# Nanobody substitutions against an ArsR family regulator

The target is a DNA-binding transcriptional ArsR family regulator from Sphingomonadaceae.

Target sequence: MEPTLQIDTLAALANETRLSVYRALKAAGPNGLAAGALASELSIAPNSLSNHLGILTRAGVVARRRHGRSIIYSANPDRVRALAKLLVDS

Starting nanobody, numbered sequentially along the chain: QWQLVESGGGLVQAGGSLRLSCTASGFTSIIILMGWYRQTAGNEREWVAFIFLGGEILYADSVKGRFTISRDNAKNTVYLQMNSLKPEDTAVYYCATRSFDIGLRMSWGQGTPVTVSS

Folding the sequences together gives this model.
Amino acid sequence: MEPTLQIDTLAALANETRLSVYRALKAAGPNGLAAGALASELSIAPNSLSNHLGILTRAGVVARRRHGRSIIYSANPDRVRALAKLLVDS
Amino acid sequence: QWQLVESGGGLVQAGGSLRLSCTASGFTSIIILMGWYRQTAGNEREWVAFIFLGGEILYADSVKGRFTISRDNAKNTVYLQMNSLKPEDTAVYYCATRSFDIGLRMSWGQGTPVTVSS
Repeated sequence: MEPTLQIDTLAALANETRLSVYRALKAAGPNGLAAGALASELSIAPNSLSNHLGILTRAGVVARRRHGRSIIYSANPDRVRALAKLLVDS
Repeated sequence: QWQLVESGGGLVQAGGSLRLSCTASGFTSIIILMGWYRQTAGNEREWVAFIFLGGEILYADSVKGRFTISRDNAKNTVYLQMNSLKPEDTAVYYCATRSFDIGLRMSWGQGTPVTVSS
């Protein structure tokens, strides 16, 4: 069922807000950012950001991890690059 | 109606440089990827360089280190800087993009010829 996963991943990234979130996390590097820092940096309402992070995480283009009491998000650029190569090769 | 407009091709001597550009207009959805294929006489089209929507860049092995792709987001334009050109780079270069506007199918420009003389 690879085509459905590809479509879900593209849909997750093909939104201006989610693309801004992804780019901010990519720029932050492997250390990532907490949701509060993302909301502040991008001027996004916390509830809206939470929904977008859920979509991006479910699509696998963003990862989340616990660091102490905080949840840290980071980009998965290798996964996005692999998808890009499939689209170029097909 | 969407369109892709290419420019910058021509004739150049080996070792020379050319810069191609491609402007996308009329797309209503976010462009997923944008870049270049090329086709030499008697061969299939091969991909050259692409920028993906997250900023990820892909180069074909044959052009790595010689070609540089970049994007001007304000103009929705991509550029291909081609340095250290070889006769083997002689081809028709096609701007190409994928967007949800057309069901993720590849959209093609009309192509711009590049000739590298020895």

All structures and outcomes here come from computation, not from experiment.

## Arginine in place of Gly55

What is this substitution's expected effect on binding?

Prediction: None. In the binder's CDR2 loop, Gly55 only grazes target Lys26. Arginine lies against target Arg23, bringing like charges together, while its neighbours lose hydrogen bonds to target Lys26 and Tyr22. The starting design remains the current lead.

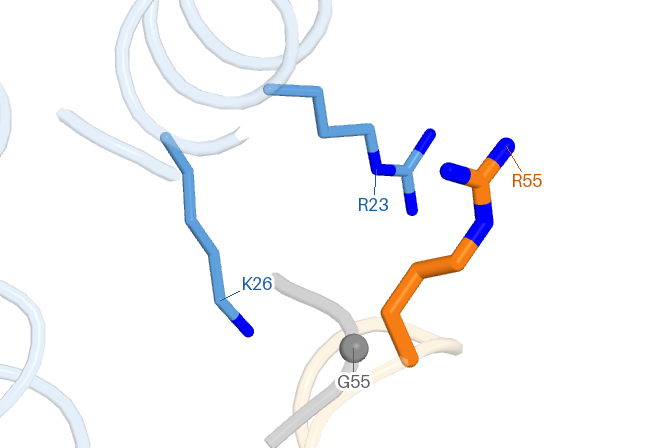
Arginine (orange) in place of Gly55 (gray), with target Arg23 and Lys26 (blue). Throughout, dashed lines are the polar contacts of just the one model drawn; the text goes by what most predictions agree on, which may be fewer bonds.

## Aspartate in place of Ile30

How does this variant's predicted affinity compare with the current lead's?

Prediction: It falls short. Ile30, in CDR1, rests against target Ala14, Asn15 and Glu16, whereas aspartate hardly reaches the first two. Lost packing and a negative charge near Glu16 probably both hurt. Isoleucine stays.

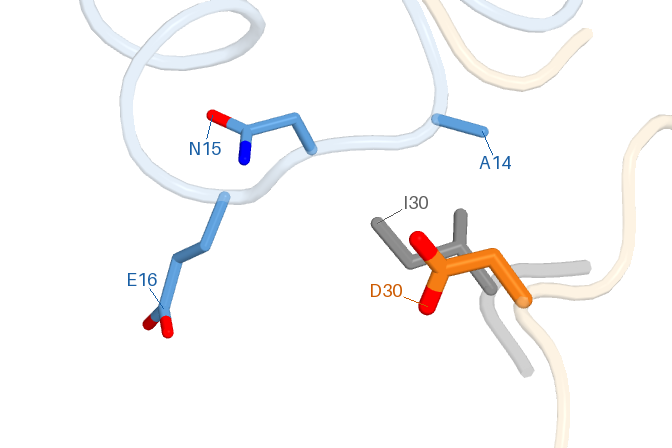
Aspartate in place of Ile30, with target Ala14, Asn15 and Glu16.

## Arginine in place of Ile102

Would this substitution be a step backward?

Prediction: No, a step forward. Neither side chain at this CDR3 position keeps contact with the target. Binder Glu56 gains packing against target Arg81, but the contacts offer no clear explanation. This variant becomes the current lead.

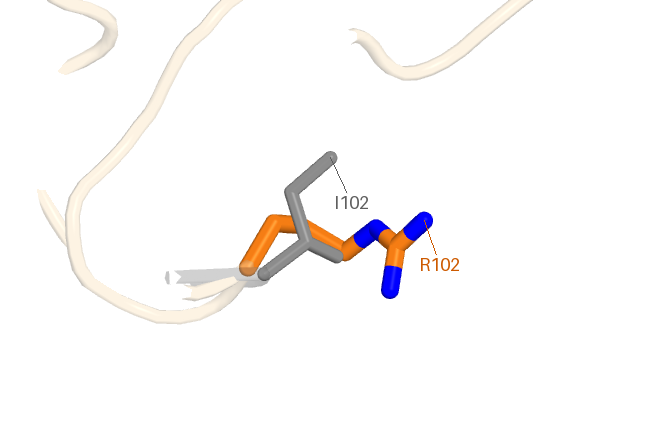
Arginine in place of Ile102, with no target residue close enough to show.

## Leucine in place of Phe100

Does this substitution impair modelled binding?

Prediction: Yes, binding is impaired. The CDR3 ring covers target Leu10, Ala11 and Ala14, while leucine reaches only Ala14. The smaller side chain seems unable to span this nonpolar patch, and Phe100 stays.

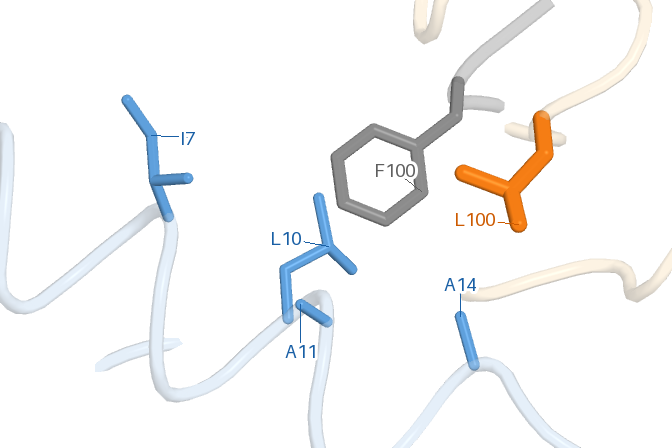
Leucine in place of Phe100, with target Ile7, Leu10, Ala11 and Ala14.

## Leucine in place of Phe52

Does this substitution disrupt the predicted association?

Prediction: Yes, association is weakened. Phe52, in CDR2, nestles among hydrophobic target residues Leu10, Val80, Leu83, Ala84 and Leu87. Leucine keeps only Val80 and Ala84, and binder Ile57 and Arg98 each lose a hydrogen bond. With no other substitution to compensate, these losses plausibly explain the decline. The current lead stands.

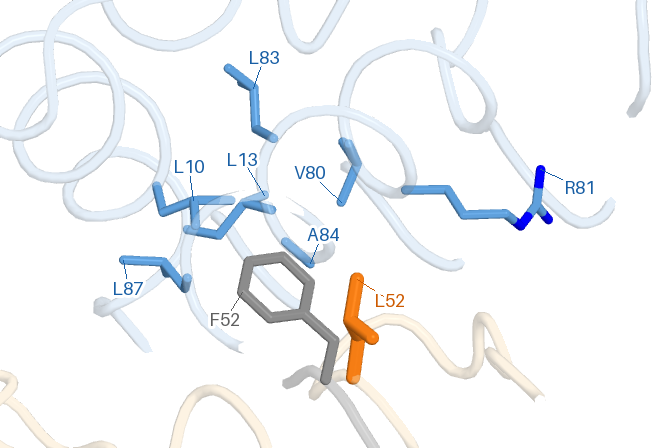
Leucine in place of Phe52, with target Leu10, Val80, Leu83, Ala84 and Leu87.

## Asparagine in place of both Phe52 and Leu104

Does this pair do anything to computed binding?

Prediction: Yes, it weakens it greatly. Phe52 and CDR3's Leu104 both lie against target Leu10, and polar amides probably suit that greasy surface poorly. However, the variant cannot be placed reliably on the target, so its contacts are unknown. The pair is dropped.

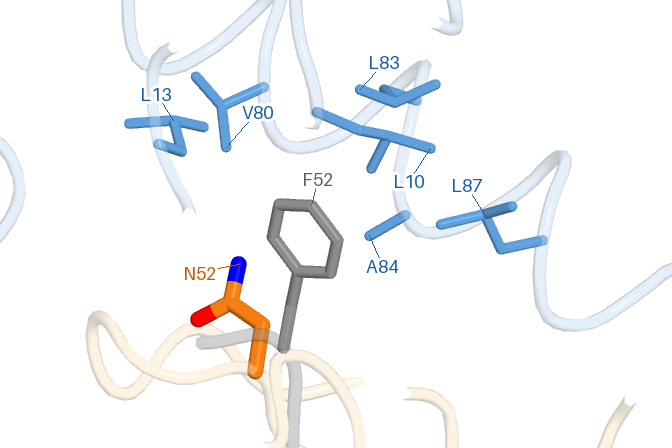
Asparagine in place of Phe52, overlaid on the earlier pose, with target Leu10, Val80 and Leu87.

## Arginine in place of Ile30, phenylalanine in place of Leu53, leucine in place of Phe100

What is this trio's expected effect on binding?

Prediction: Decline. Arg30 trades isoleucine's packing for a salt bridge to target Glu16 and contacts with Leu19 and Ser20, but approaches the target's positive Arg23. In CDR2, Phe53 exchanges target Leu13 for Arg23. Leu100 leaves target Leu10 and Ala11 for Asn15, Glu16 and Leu19. Having hurt alone, Leu100 may contribute here. None is kept.

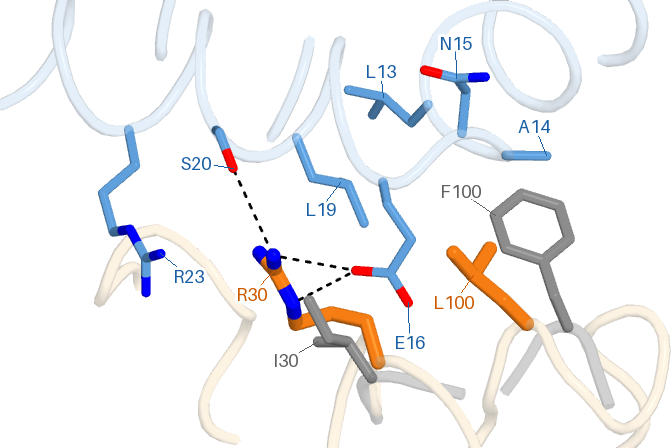
Leucine in place of Phe100 and arginine in place of Ile30, with the old binder overlaid on the new pose near target Ala14, Glu16 and Leu19.

## Phenylalanine in place of Ile32, tryptophan in place of Leu33, aspartate in place of Glu56

How does this variant's predicted affinity compare with the current lead's?

Prediction: It falls far short. In the current lead, CDR1's Ile32 skims the target, Leu33 meets target Leu87, and Glu56 bonds with target Tyr22 and Lys26. Two rings may crowd the interface, and aspartate may lack the reach, but without a dependable pose these are guesses. All three are discarded.

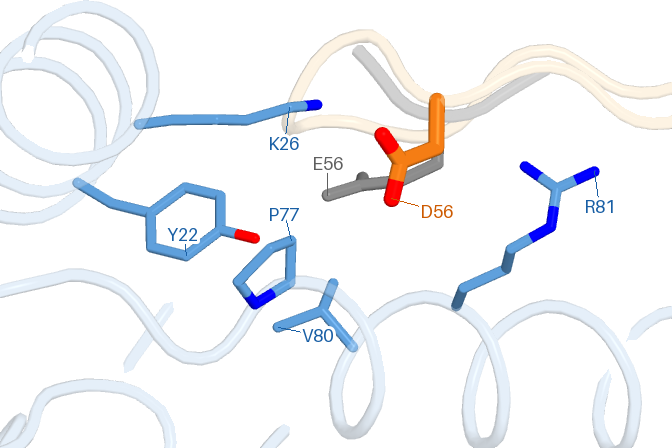
Aspartate in place of Glu56, overlaid on the earlier pose, with target Tyr22, Lys26 and Arg81.

## Valine in place of Phe52, isoleucine in place of Gly54

Would this pair be a step backward?

Prediction: Yes, modelled binding worsens. Of the ring's five target partners, valine retains only Ala84. Ile54 replaces glycine's backbone hydrogen bond to target Lys26 with packing against Leu13, Tyr22 and Val80, while binder Leu53 loses target Leu13. The gains apparently fail to cover the losses, and neither substitution is kept.

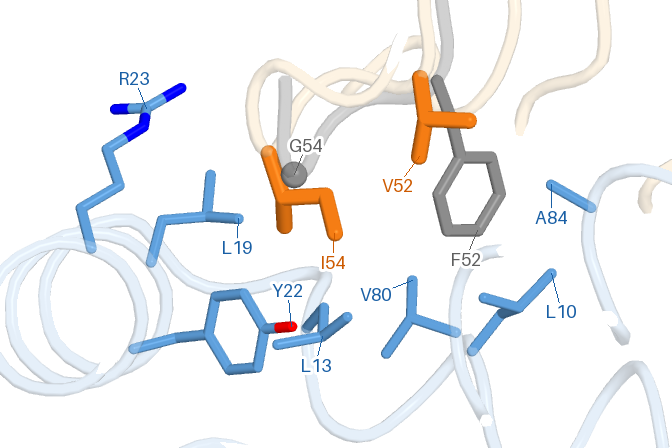
Valine in place of Phe52 and isoleucine in place of Gly54, with target Leu13, Tyr22, Val80 and Ala84.

## Valine in place of Ile32, isoleucine in place of Gly55

Does this pair impair modelled binding?

Prediction: No, it improves binding. Where glycine offers almost nothing, Ile55 fits against target Leu13, Leu19, Tyr22, Arg23 and Val80, and takes over Gly54's backbone hydrogen bond to target Lys26. Binder Glu56 loses its bond to target Tyr22 but gains a salt bridge to Arg81. Position 32 stays peripheral, so the new hydrophobic packing is the likelier cause, though it is not tested alone. Both substitutions enter the current lead.

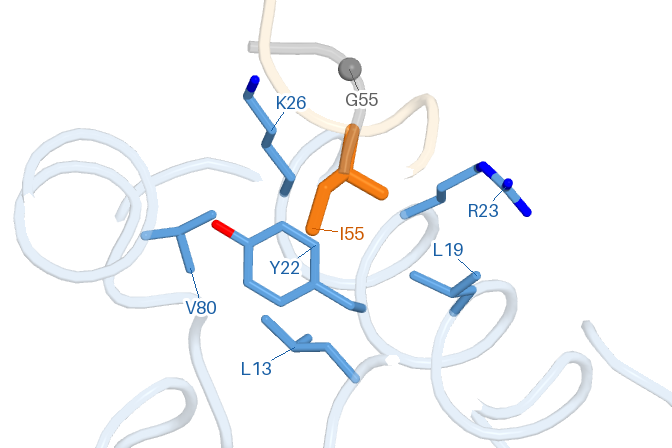
Isoleucine in place of Gly55, with target Leu13, Leu19, Tyr22, Arg23, Lys26 and Val80.

## Leucine in place of both Phe52 and Phe100, phenylalanine in place of Leu53

Does this trio disrupt the predicted association?

Prediction: Yes, association suffers. Leu52 gives up target Leu10, Leu13 and Leu87, and Leu100 merely brushes target Ala14. Phe53 adds target Leu10 and Ala14 to leucine's contacts, but one new ring seemingly cannot replace two here. The current lead stands.

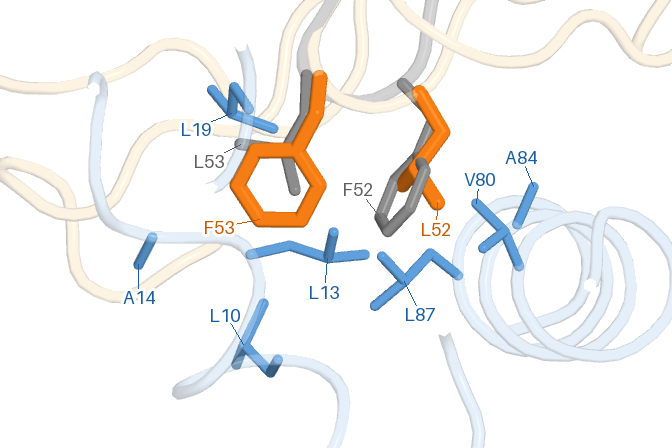
Leucine in place of Phe52 and phenylalanine in place of Leu53, with target Leu10, Leu13, Ala14 and Ala84.

## Valine in place of Leu33, tyrosine in place of Phe52

Does this pair do anything to computed binding?

Prediction: Yes, it weakens it. The shorter Val33 keeps target Leu87 but loses Val88. Tyr52 loses target Leu10, Leu13 and Leu83, perhaps because its hydroxyl is costly to bury among them. Their separate effects are unknown, and both are dropped.

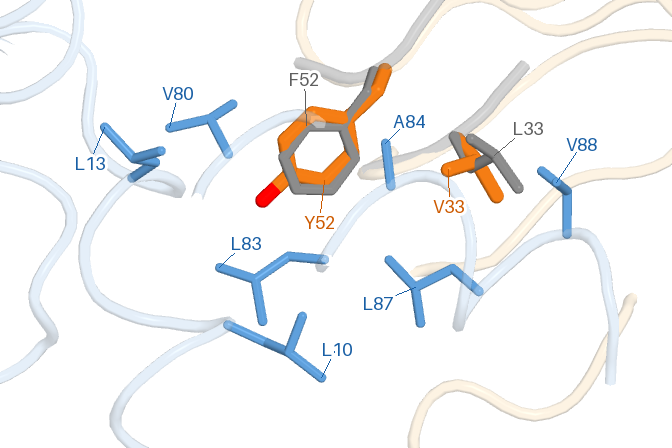
Tyrosine in place of Phe52 and valine in place of Leu33, with target Leu10, Leu83, Leu87 and Val88.

## Phenylalanine in place of Leu33, lysine in place of Gly54, tyrosine in place of Leu58

What is this trio's expected effect on binding?

Prediction: Decline. The rings meet the same target residues as the leucines: Leu87 and Val88 for Phe33, Arg81 and Ala84 for CDR2's Tyr58. Unlike glycine, Lys54 bonds with target Glu16 and Arg23, but binder Phe52, Leu53 and Glu56 each lose some packing, suggesting a less snug loop. None is kept.

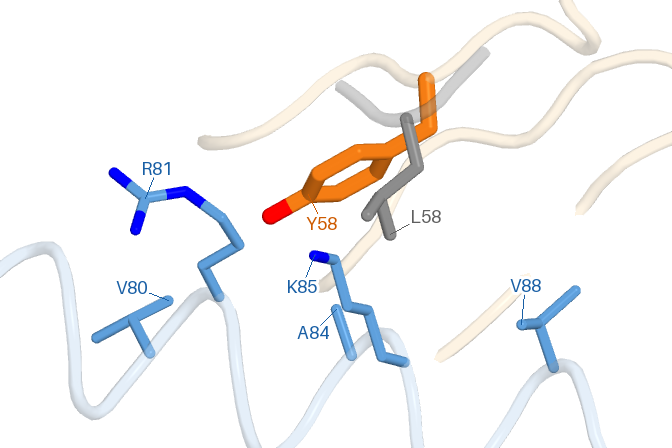
Tyrosine in place of Leu58, with target Arg81, Ala84, Lys85 and Val88.

## Arginine in place of both Ile30 and Gly103, leucine in place of Phe52

How does this variant's predicted affinity compare with the current lead's?

Prediction: It comes out ahead. Arg30 preserves isoleucine's contact with target Ala14 and adds a salt bridge to Glu16. Position 103, in CDR3, has no lasting target contact before or after. Leu52, harmful alone earlier, keeps only target Ala84. The salt bridge may offset that loss, although neither arginine is tested separately. All three enter the current lead.

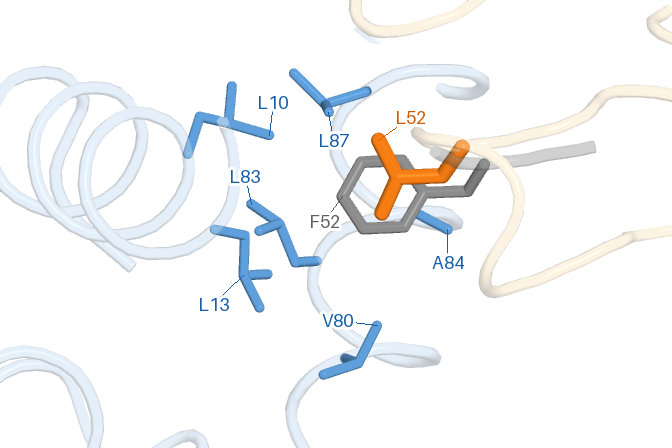
Leucine in place of Phe52, with target Leu10, Leu13, Val80, Leu83, Ala84 and Leu87.

## Asparagine in place of Arg30, tyrosine in place of Leu53

Would this pair be a step backward?

Prediction: Yes, modelled binding worsens. Short, neutral Asn30 forfeits the salt bridge to target Glu16, and binder Phe100 slips off target Ala14. Tyr53 keeps target Leu13 and Ala14, adds Leu10 and Leu19, and hydrogen-bonds to Leu10's backbone, apparently without making up the difference. Neither is kept.

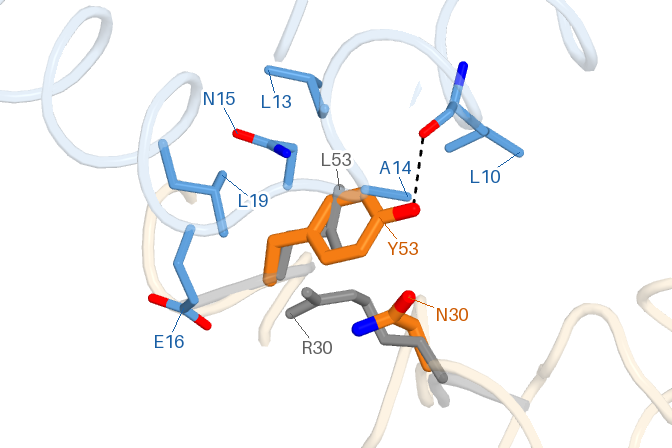
Tyrosine in place of Leu53 and asparagine in place of Arg30, with target Leu10, Ala14 and Glu16.

## Threonine in place of Arg98

Does this substitution impair modelled binding?

Prediction: Yes, binding is impaired. Arg98, in CDR3, lies along target Leu87 and hydrogen-bonds to its backbone and to both the backbone and side chain of Ser90. Threonine holds none of these contacts, probably because it is too short. Arg98 stays.

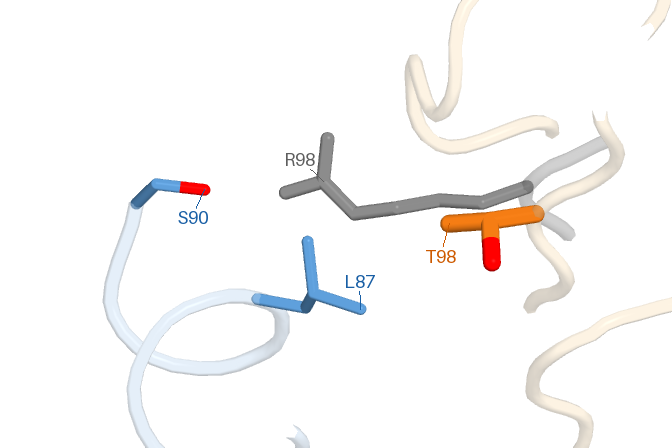
Threonine in place of Arg98, with target Leu87 and Ser90.

## What this target wants from a binder

The best design carries arginine in place of Ile30, Ile102 and Gly103, valine in place of Ile32, leucine in place of Phe52, and isoleucine in place of Gly55. It is predicted to bind far better than the start, with a confidently modelled interface.

Final sequence: QWQLVESGGGLVQAGGSLRLSCTASGFTSRIVLMGWYRQTAGNEREWVAFILLGIEILYADSVKGRFTISRDNAKNTVYLQMNSLKPEDTAVYYCATRSFDRRLRMSWGQGTPVTVSS

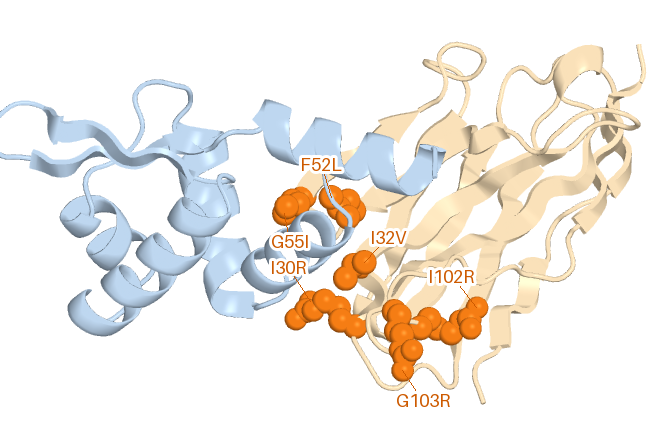
The final complex, with the target pale blue, the binder pale orange and substituted side chains as orange spheres.

The predictions favor a hydrophobic centre: binder Leu53 and Ile55 around target Leu13, Phe100 and Leu104 over target Leu10, and Leu33, Trp47, Phe50 and Leu58 around target Val88. Around it, they favor long charged side chains with matching partners: Arg30 for target Glu16, Glu56 for target Lys26 and Arg81, and Arg98 for target Leu87 and Ser90. Binder Arg102 helps for reasons the contacts leave open.

At binder position 52, phenylalanine makes the broadest contact and beats leucine in the only direct comparison, so leucine appears tolerable only in some combinations. The predictions argue against aspartate at 30, leucine at 100 and threonine at 98. Less certainly, because these substitutions come only in groups, they also discourage polar side chains at 52 and 104 and aromatic rings at 33 and 53.